# Shaping a nanobody against a Thermocrinis UPF0102 protein

How can a binder cover a surface where oily side chains lie beside charged ones? This site on UPF0102 protein SAMN05444391_1363, from Thermocrinis, mixes leucines and aromatic rings with glutamate and arginine along a helix, next to a loop and short strands. Burying hydrophobic groups is generally favorable, while burying a charge without a partner is costly.

Target sequence: MSTSKKGRLFEELAVRYLESLGYRILCRNYHCRYSEIDIVAQDGSCLVFVEVKGSNTSCDPLEKVDKRKVQRLLACAEMFLQNHPADECRVDIIVVHKGRLSHIKGVELF

Starting nanobody (VHH): QVQLQESGGGLVQAGGSLRLSCAASGSIVSNNFVGWYRQAPGKQREFVAISEGGYKAYAGSVKGRFTISRDNAKNTVYLQMNSLEPEDTAVYYCNVNRGSVNYWGQGTQVTVSA

Modelled complex:
């Protein structure tokens, strides 16, 4: 119950944050066969696939990136790109932790 | 149509405090996301604070100094700004998000002098 409400809050916060930076929100909760992308946005000419994480832990968000989740996100992004070609794209992570928002741009996906 | 009107801005010395108010013309503050954003000259609008229910979140640059609150009976959102710094100088906008619909105010100028 509270987890679902917090997930909605964190996603909405991320959308408001991205819009405040001048990003254009193309879609939310883009669902493909094996995964979903929380937010698809545009930063100028760059297509940005955004994962939103909420956490009460103090751990480094990059150290908690699940490689398998990232691989599934990339497959989903490829499906999006088939219908929305872009010159550049990247993956970002937005973390909301203990009332603070952190934005990690261009996560390296190895 | 719902209208938001910010007030309480002005000129203040560094270290000072201001309280911004945002009055809504309809009953939209209860049960919706409310927030504050700001835009400094030559910069993009940036997130300051958001609240829904009792939950509150802040940008890192203002956490501990600014407090968002609301009074549902008055359809009003507040931003208490303490320990103001020159870098807080901006036009401050309140926002109410109701599902996919965003309502924005016209903004109130806050100027923090050294």
């Amino acid at each position: 119950m509270s987890t679902s409400k917090k997930g909605r809050l964190f996603e909405e916060l991320a959308v408001r944050y991205l819009e405040s930076l001048g990003y254009r929100i193309l879609c939310r909760n883009y669902h493909c066969r094996y995964s979903e992308i929380d937010i698809v946005a545009q930063d100028g000419s760059c297509l940005v696939f955004v994962e939103v994480k909420g956490s009460n832990t103090s751990c480094d968000p990059l150290e908690k990136v699940d490689k398998r989740k990232v691989q599934r996100l990339l497959a989903c992004a490829e499906m999006f790109l088939q219908n929305h070609p872009a010159d550049e794209c990247r993956v970002d992570i937005i973390v909301v932790h203990k009332g603070r928002l952190s934005h990690i741009k261009g996560v390296e996906l190895f | 149509q719902v209208q938001l009107q910010e007030s309480g801005g002005g000129l203040v010395q560094a270290g000072g405090s201001l309280r911004l108010s945002c009055a809504a013309s309809g009953s939209i503050v209860s049960n919706n996301f409310v927030g504050w954003y700001r835009q400094a000259p030559g910069k993009q609008r940036e997130f300051v604070a958001i609240s829904e229910g009792g939950y509150k979140a802040y940008a890192g640059s203002v956490k501990g100094r600014f407090t968002i609150s609301r009074d549902n009976a008055k359809n009003t959102v507040y931003l208490q700004m303490n320990s103001l710094e020159p870098e807080d100088t901006a036009v401050y906008y309140c926002n109410v998000n109701r599902g996919s619909v965003n309502y924005w105010g016209q903004g109130t100028q806050v100027t923090v002098s050294a």

Residues are numbered sequentially along each chain, with no antibody numbering scheme. All structures and binding effects here come from computation, not measurement. Each variant is compared with the parent sequence, the best design up to that point.

## 1. Y58R

Q: What happens when arginine replaces the binder's Y58, in CDR2?

A: Predicted affinity decreases. Y58 makes a backbone-to-backbone hydrogen bond with target G99, whereas the variant has no reliable binding pose. Arginine has the same backbone groups, so the ring may help position them.

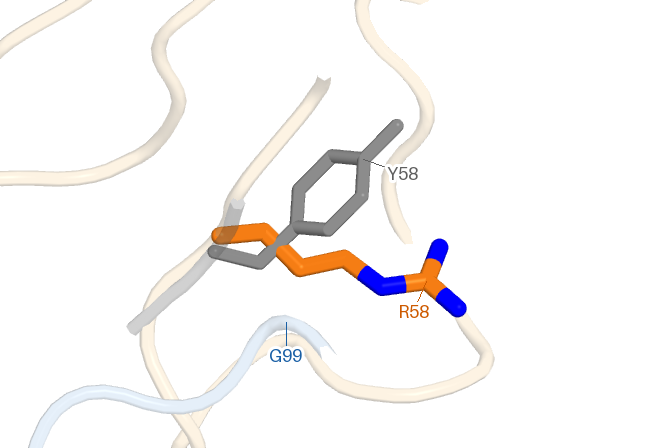
Y58R near target G99, overlaid on the parent's pose, with the old side chain gray, the new one orange and target residues blue. These views use one predicted model apiece and draw its polar contacts as dashes; only those that persist from model to model count as bonds in the text.

## 2. E52S

Q: How does the binder fare with E52S in CDR2?

A: The mutation is expected to hurt. E52 only grazes target L9, yet with serine the binder cannot be placed with confidence. That slight contact explains little, though the lost negative charge may matter near the target's basic N-terminal stretch.

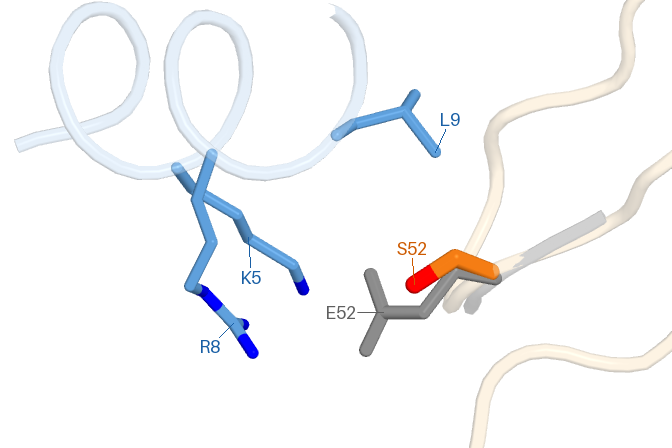
E52S overlaid on the parent's pose, beside target K5, R8 and L9.

## 3. F33Y, Y55F and N102R

Q: What follows from combining F33Y in CDR1, Y55F in CDR2 and N102R in CDR3?

A: The modelled interaction gets weaker. In the parent sequence, F33 rests against target E12, Y55 covers target L9 and F10, and N102 brushes target E19. The variant adds one hydroxyl, removes another and introduces a charge. Its pose is uncertain, and no single mutation can be blamed.

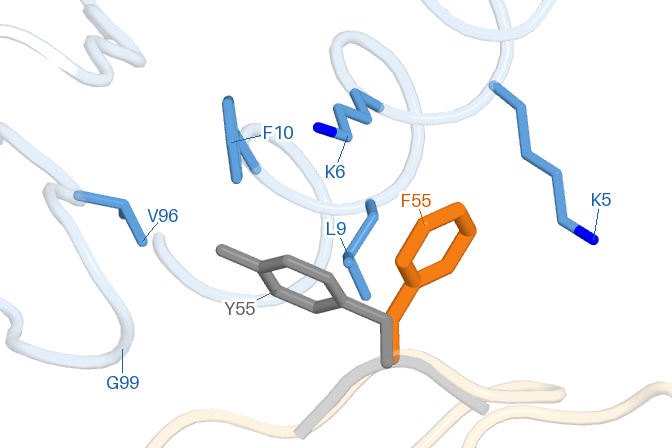
Y55F overlaid on the parent's pose, with target residues including L9, F10 and V96.

## 4. I50L

Q: Does it matter if I50, in the binder's CDR2, becomes its isomer leucine?

A: Yes, the swap is computed to be unfavorable. I50 lies against target L13, while the leucine variant finds no dependable pose. Size and hydrophobicity hardly change, suggesting that the position of the side-chain branch matters.

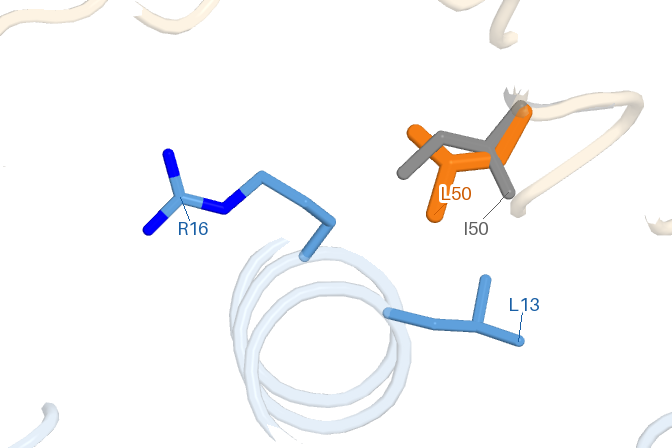
I50L superimposed on the parent's pose, beside target L13 and R16.

## 5. A57R

Q: What does the long, charged side chain of A57R do in CDR2?

A: It is predicted to destabilize the complex. A57 makes only glancing contact with target G99, and the variant's placement is unresolved. Arginine may be too large or too polar for the space available.

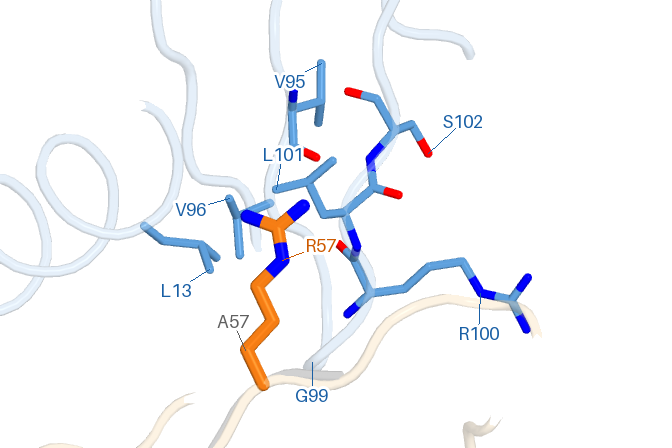
A57R overlaid on the parent's pose, with target residues including L13, V96 and L101.

## 6. E52W

Q: How does tryptophan compare with glutamate at binder position 52?

A: Predicted affinity falls. The marginal contact with target L9 gives way to an uncertain pose. Both a small polar residue and a large aromatic one fare worse here, which points tentatively to the carboxylate they both lack.

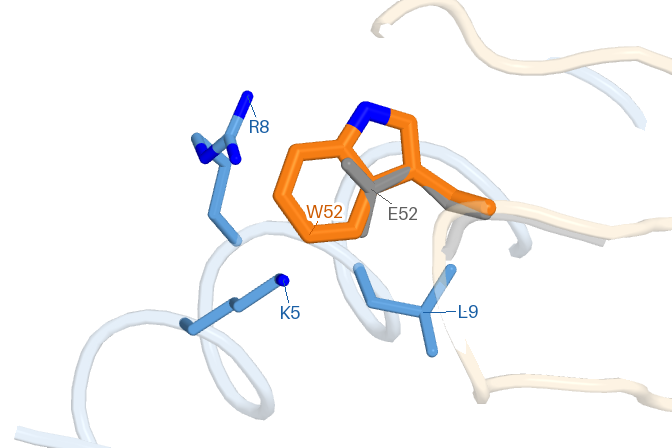
E52W superimposed on the parent's pose, near target K5, R8 and L9.

## 7. A57V

Q: What is the effect of adding two methyl groups in CDR2 through A57V?

A: Predicted affinity increases. Where alanine scarcely reaches target G99, valine nestles against target L13, V96, R100 and L101. It probably fills a largely hydrophobic gap between helix and strands that suits arginine poorly. A57V joins the parent sequence.

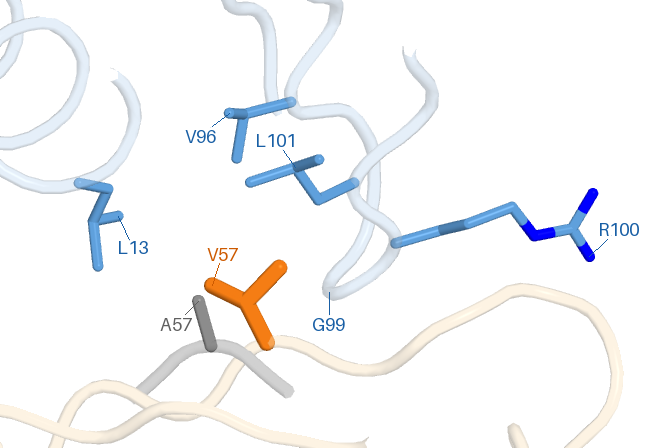
A57V among target L13, V96, G99, R100 and L101.

## 8. F33L, Y55W and K56T

Q: How do F33L in CDR1 and Y55W and K56T in CDR2 perform together?

A: The modelled interaction gets much weaker. In the new parent sequence, F33 spans target L9, E12, L13 and R16, and Y55 meets target L9, F10, L13 and V96. K56 just skims target G99. The variant has no trustworthy pose. Shrinking one well-packed aromatic residue and enlarging another could spoil the fit, but the three effects cannot be separated.

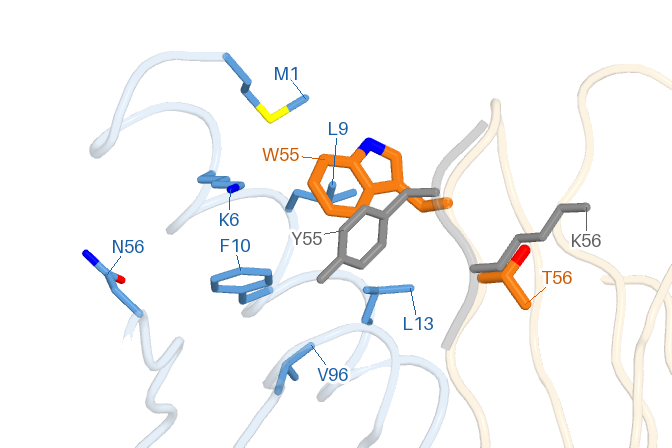
Y55W and K56T with target residues including L9, F10, L13 and V96.

## 9. G54D, N97L and G99R

Q: What results from G54D in CDR2 plus N97L and G99R in CDR3?

A: The combination is computed to be strongly unfavorable. Binder G54 has no lasting target contact, but binder N97 packs against and hydrogen-bonds to target R16, which also bonds to the backbone of binder G99. The variant cannot be positioned reliably. Leucine lacks asparagine's amide, and arginine brings a like charge toward target R16; either could contribute, as could losing two flexible glycines.

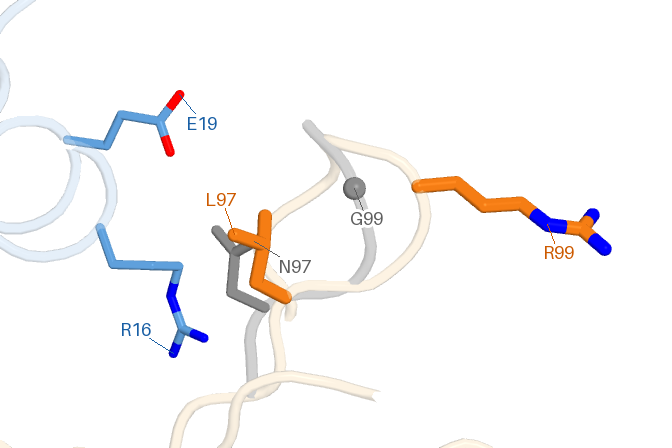
N97L and G99R beside target R16 and E19.

## 10. A59F

Q: What happens when A59F adds a phenyl ring to CDR2?

A: Predicted affinity drops sharply. A59 lightly touches target L101, and no convincing pose emerges with phenylalanine. The ring may not fit, since a light contact need not mean there is room to spare.

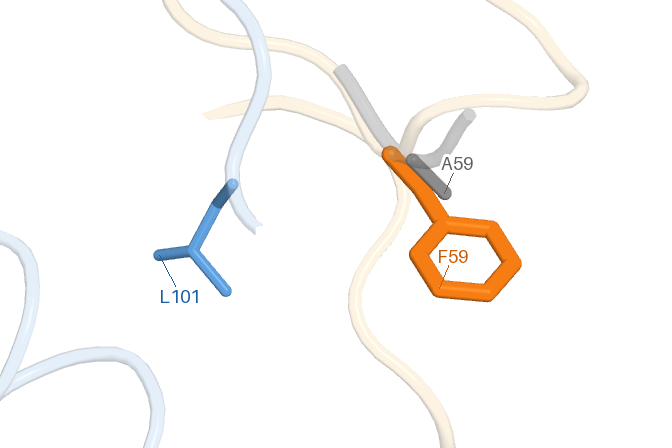
A59F next to target L101.

## 11. V57I

Q: How does one more carbon, through V57I, affect the binder?

A: It is expected to hurt badly. Valine fits against target L13, V96, R100 and L101, whereas isoleucine leaves the pose in doubt. With alanine apparently too small and both isoleucine and arginine too large, this space seems to have a narrow size tolerance.

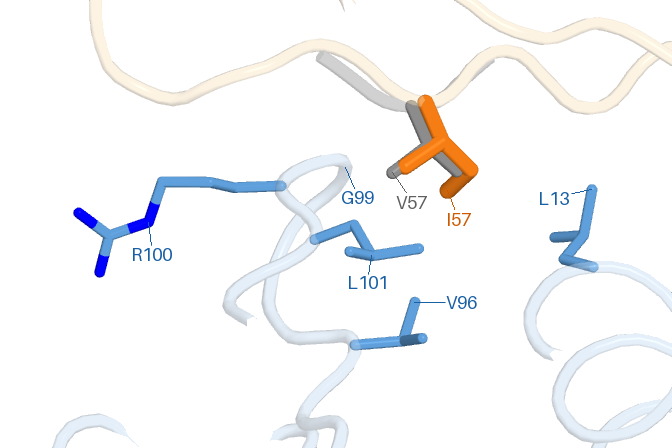
V57I among target L13, V96, G99, R100 and L101.

## 12. I50D

Q: What does an acidic residue do at binder position 50?

A: I50D is predicted to destabilize the complex greatly. Isoleucine now contacts target L13 and R16, and the variant lacks a credible pose. Aspartate could in principle pair with the arginine, but it would put a charge against the leucine. Together with I50L, this suggests a need for both hydrophobicity and a particular shape.

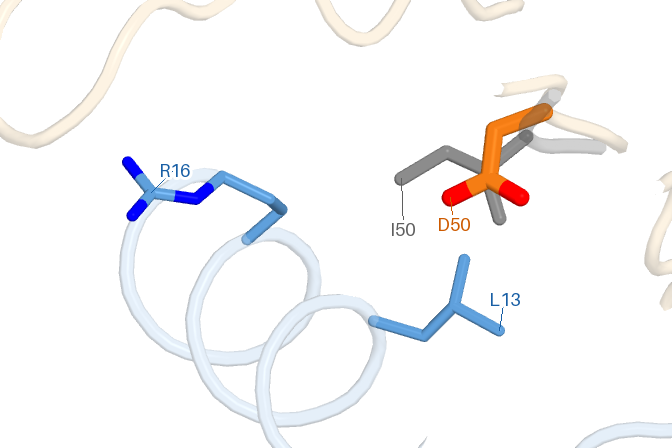
I50D overlaid on the parent's pose, beside target L13 and R16.

## 13. Y55F

Q: What is the effect of the CDR2 mutation Y55F on its own?

A: The modelled interaction becomes far weaker. Y55 sits against target L9, F10, L13 and V96, and without its hydroxyl the binder's placement is uncertain. The hydroxyl appears important, although these packing contacts do not explain why.

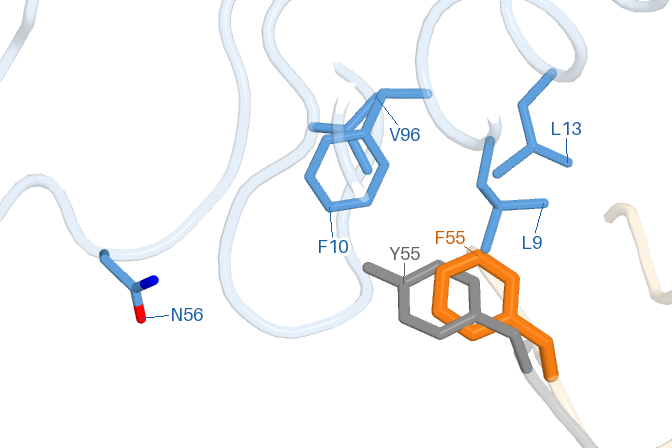
Y55F with target L9, F10, L13, N56 and V96.

## 14. S100R

Q: How does the binder respond to a positive charge in CDR3, from S100R?

A: The mutation is expected to help. Serine grazes target R16, while arginine holds no steady contact, so direct pairing does not explain the gain. Elsewhere, binder Y37 picks up target L21, and binder V57 gains target G99 while losing target V96 and R100. A small shift in seating may be responsible. S100R is carried forward with A57V.

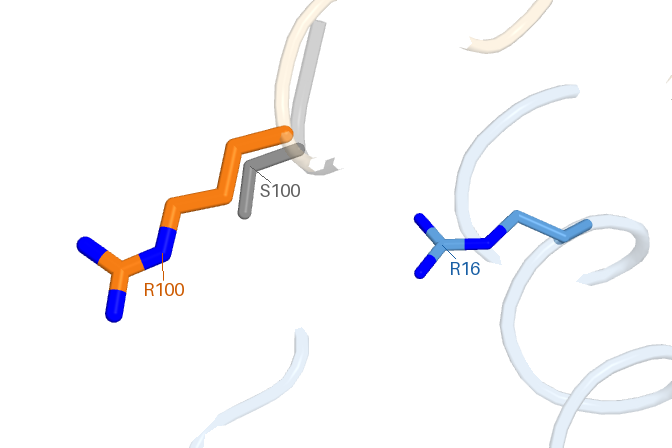
S100R near target R16.

## 15. E52R

Q: What comes of reversing a CDR2 charge with E52R?

A: Predicted affinity decreases. Glutamate brushes target L9, and arginine keeps no persistent contact. All three replacements tried here remove the negative charge and fare worse, consistent with a longer-range attraction between E52 and basic target residues.

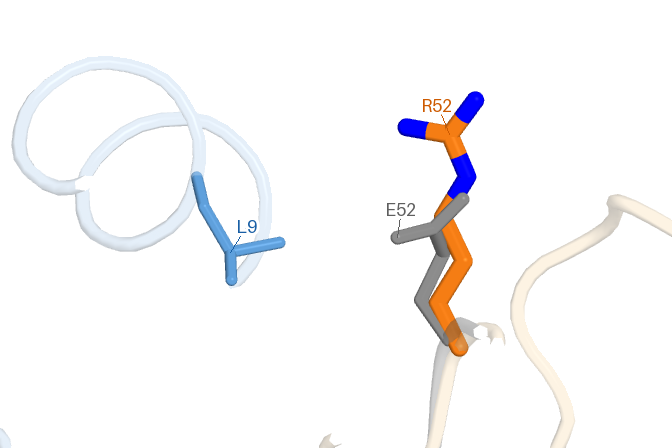
E52R near target L9.

## 16. N95T

Q: What happens when N95T exchanges one small polar residue for another in CDR3?

A: The exchange is computed to be highly unfavorable. N95 only just reaches target S20, yet the threonine variant has no well-defined pose. So faint a contact does not account for the loss, though threonine's shorter reach or branching might disturb the base of the loop.

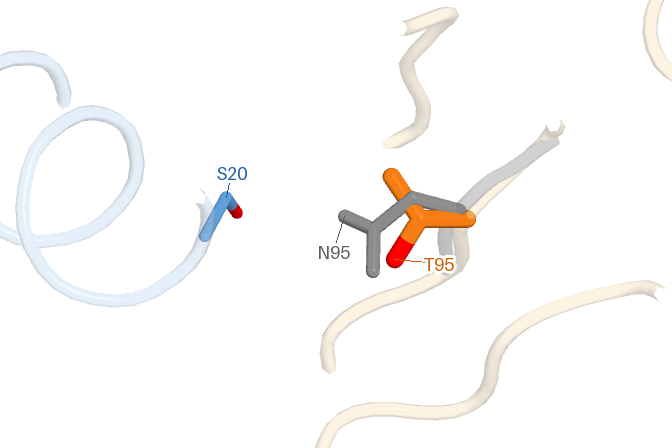
N95T superimposed on the parent's pose, beside target S20.

## 17. I28V, K56N and N102T

Q: How do I28V in CDR1, K56N in CDR2 and N102T in CDR3 fare together?

A: They are predicted to stabilize the complex. Binder position 28 has no stable target contact before or after, and position 56 skims target G99 in both cases. Position 102 gives up faint contacts with target E19 and S20. These contacts do not explain the gain, and no one mutation can take the credit. All three are kept.

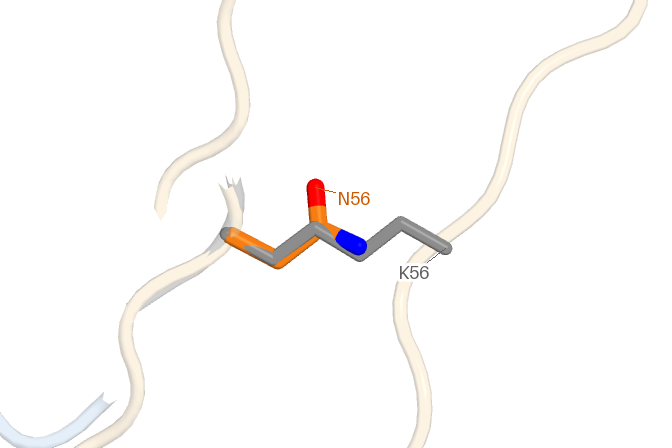
K56N, with no target residue close enough to be drawn.

## The resulting design

The best design carries I28V, K56N, A57V, S100R and N102T. Its predicted affinity is much higher than that of the starting nanobody, and its interface is modelled with confidence.

Final sequence: QVQLQESGGGLVQAGGSLRLSCAASGSVVSNNFVGWYRQAPGKQREFVAISEGGYNVYAGSVKGRFTISRDNAKNTVYLQMNSLEPEDTAVYYCNVNRGRVTYWGQGTQVTVSA

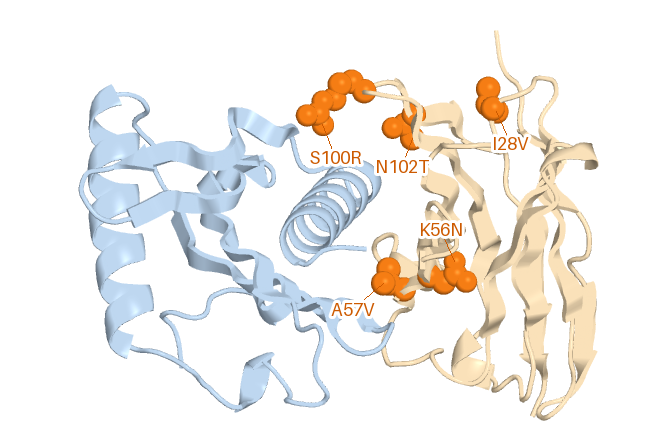
The final complex, with the target pale blue, the binder pale orange and side chains that differ from the start as orange spheres.

## What this target wants from a binder

The predictions favor closely fitted hydrophobic packing around target L13, supplied by binder F33, I50, Y55 and V57. They prefer isoleucine at 50, tyrosine at 55 and valine at 57; F33 is never changed alone, so its requirements are less certain. The binder's framework extends the packing, with F47 on target Y17 and L101, and Y37, R45 and W104 around target S20 and L21.

Polar contacts border this patch in the final model. Binder Y58 pairs its backbone with target G99 and L101, and binder K63 bonds to the backbone of target K98. Binder Y37 and N95 hydrogen-bond to target S20, while binder N97 and G99 hold target R16. Binder R100 now forms a salt bridge with target E19, despite lying near the like charges of target R16 and R28.

Around the rim, the predictions favor glutamate at binder position 52, tyrosine at 58, alanine at 59, asparagine at 95 and arginine at 100. They disfavor aspartate at 50, side chains larger than valine at 57 and a bulky ring at 59. They also argue against assuming that a conservative swap is harmless, since I50L, Y55F, V57I and N95T each weaken the modelled interaction.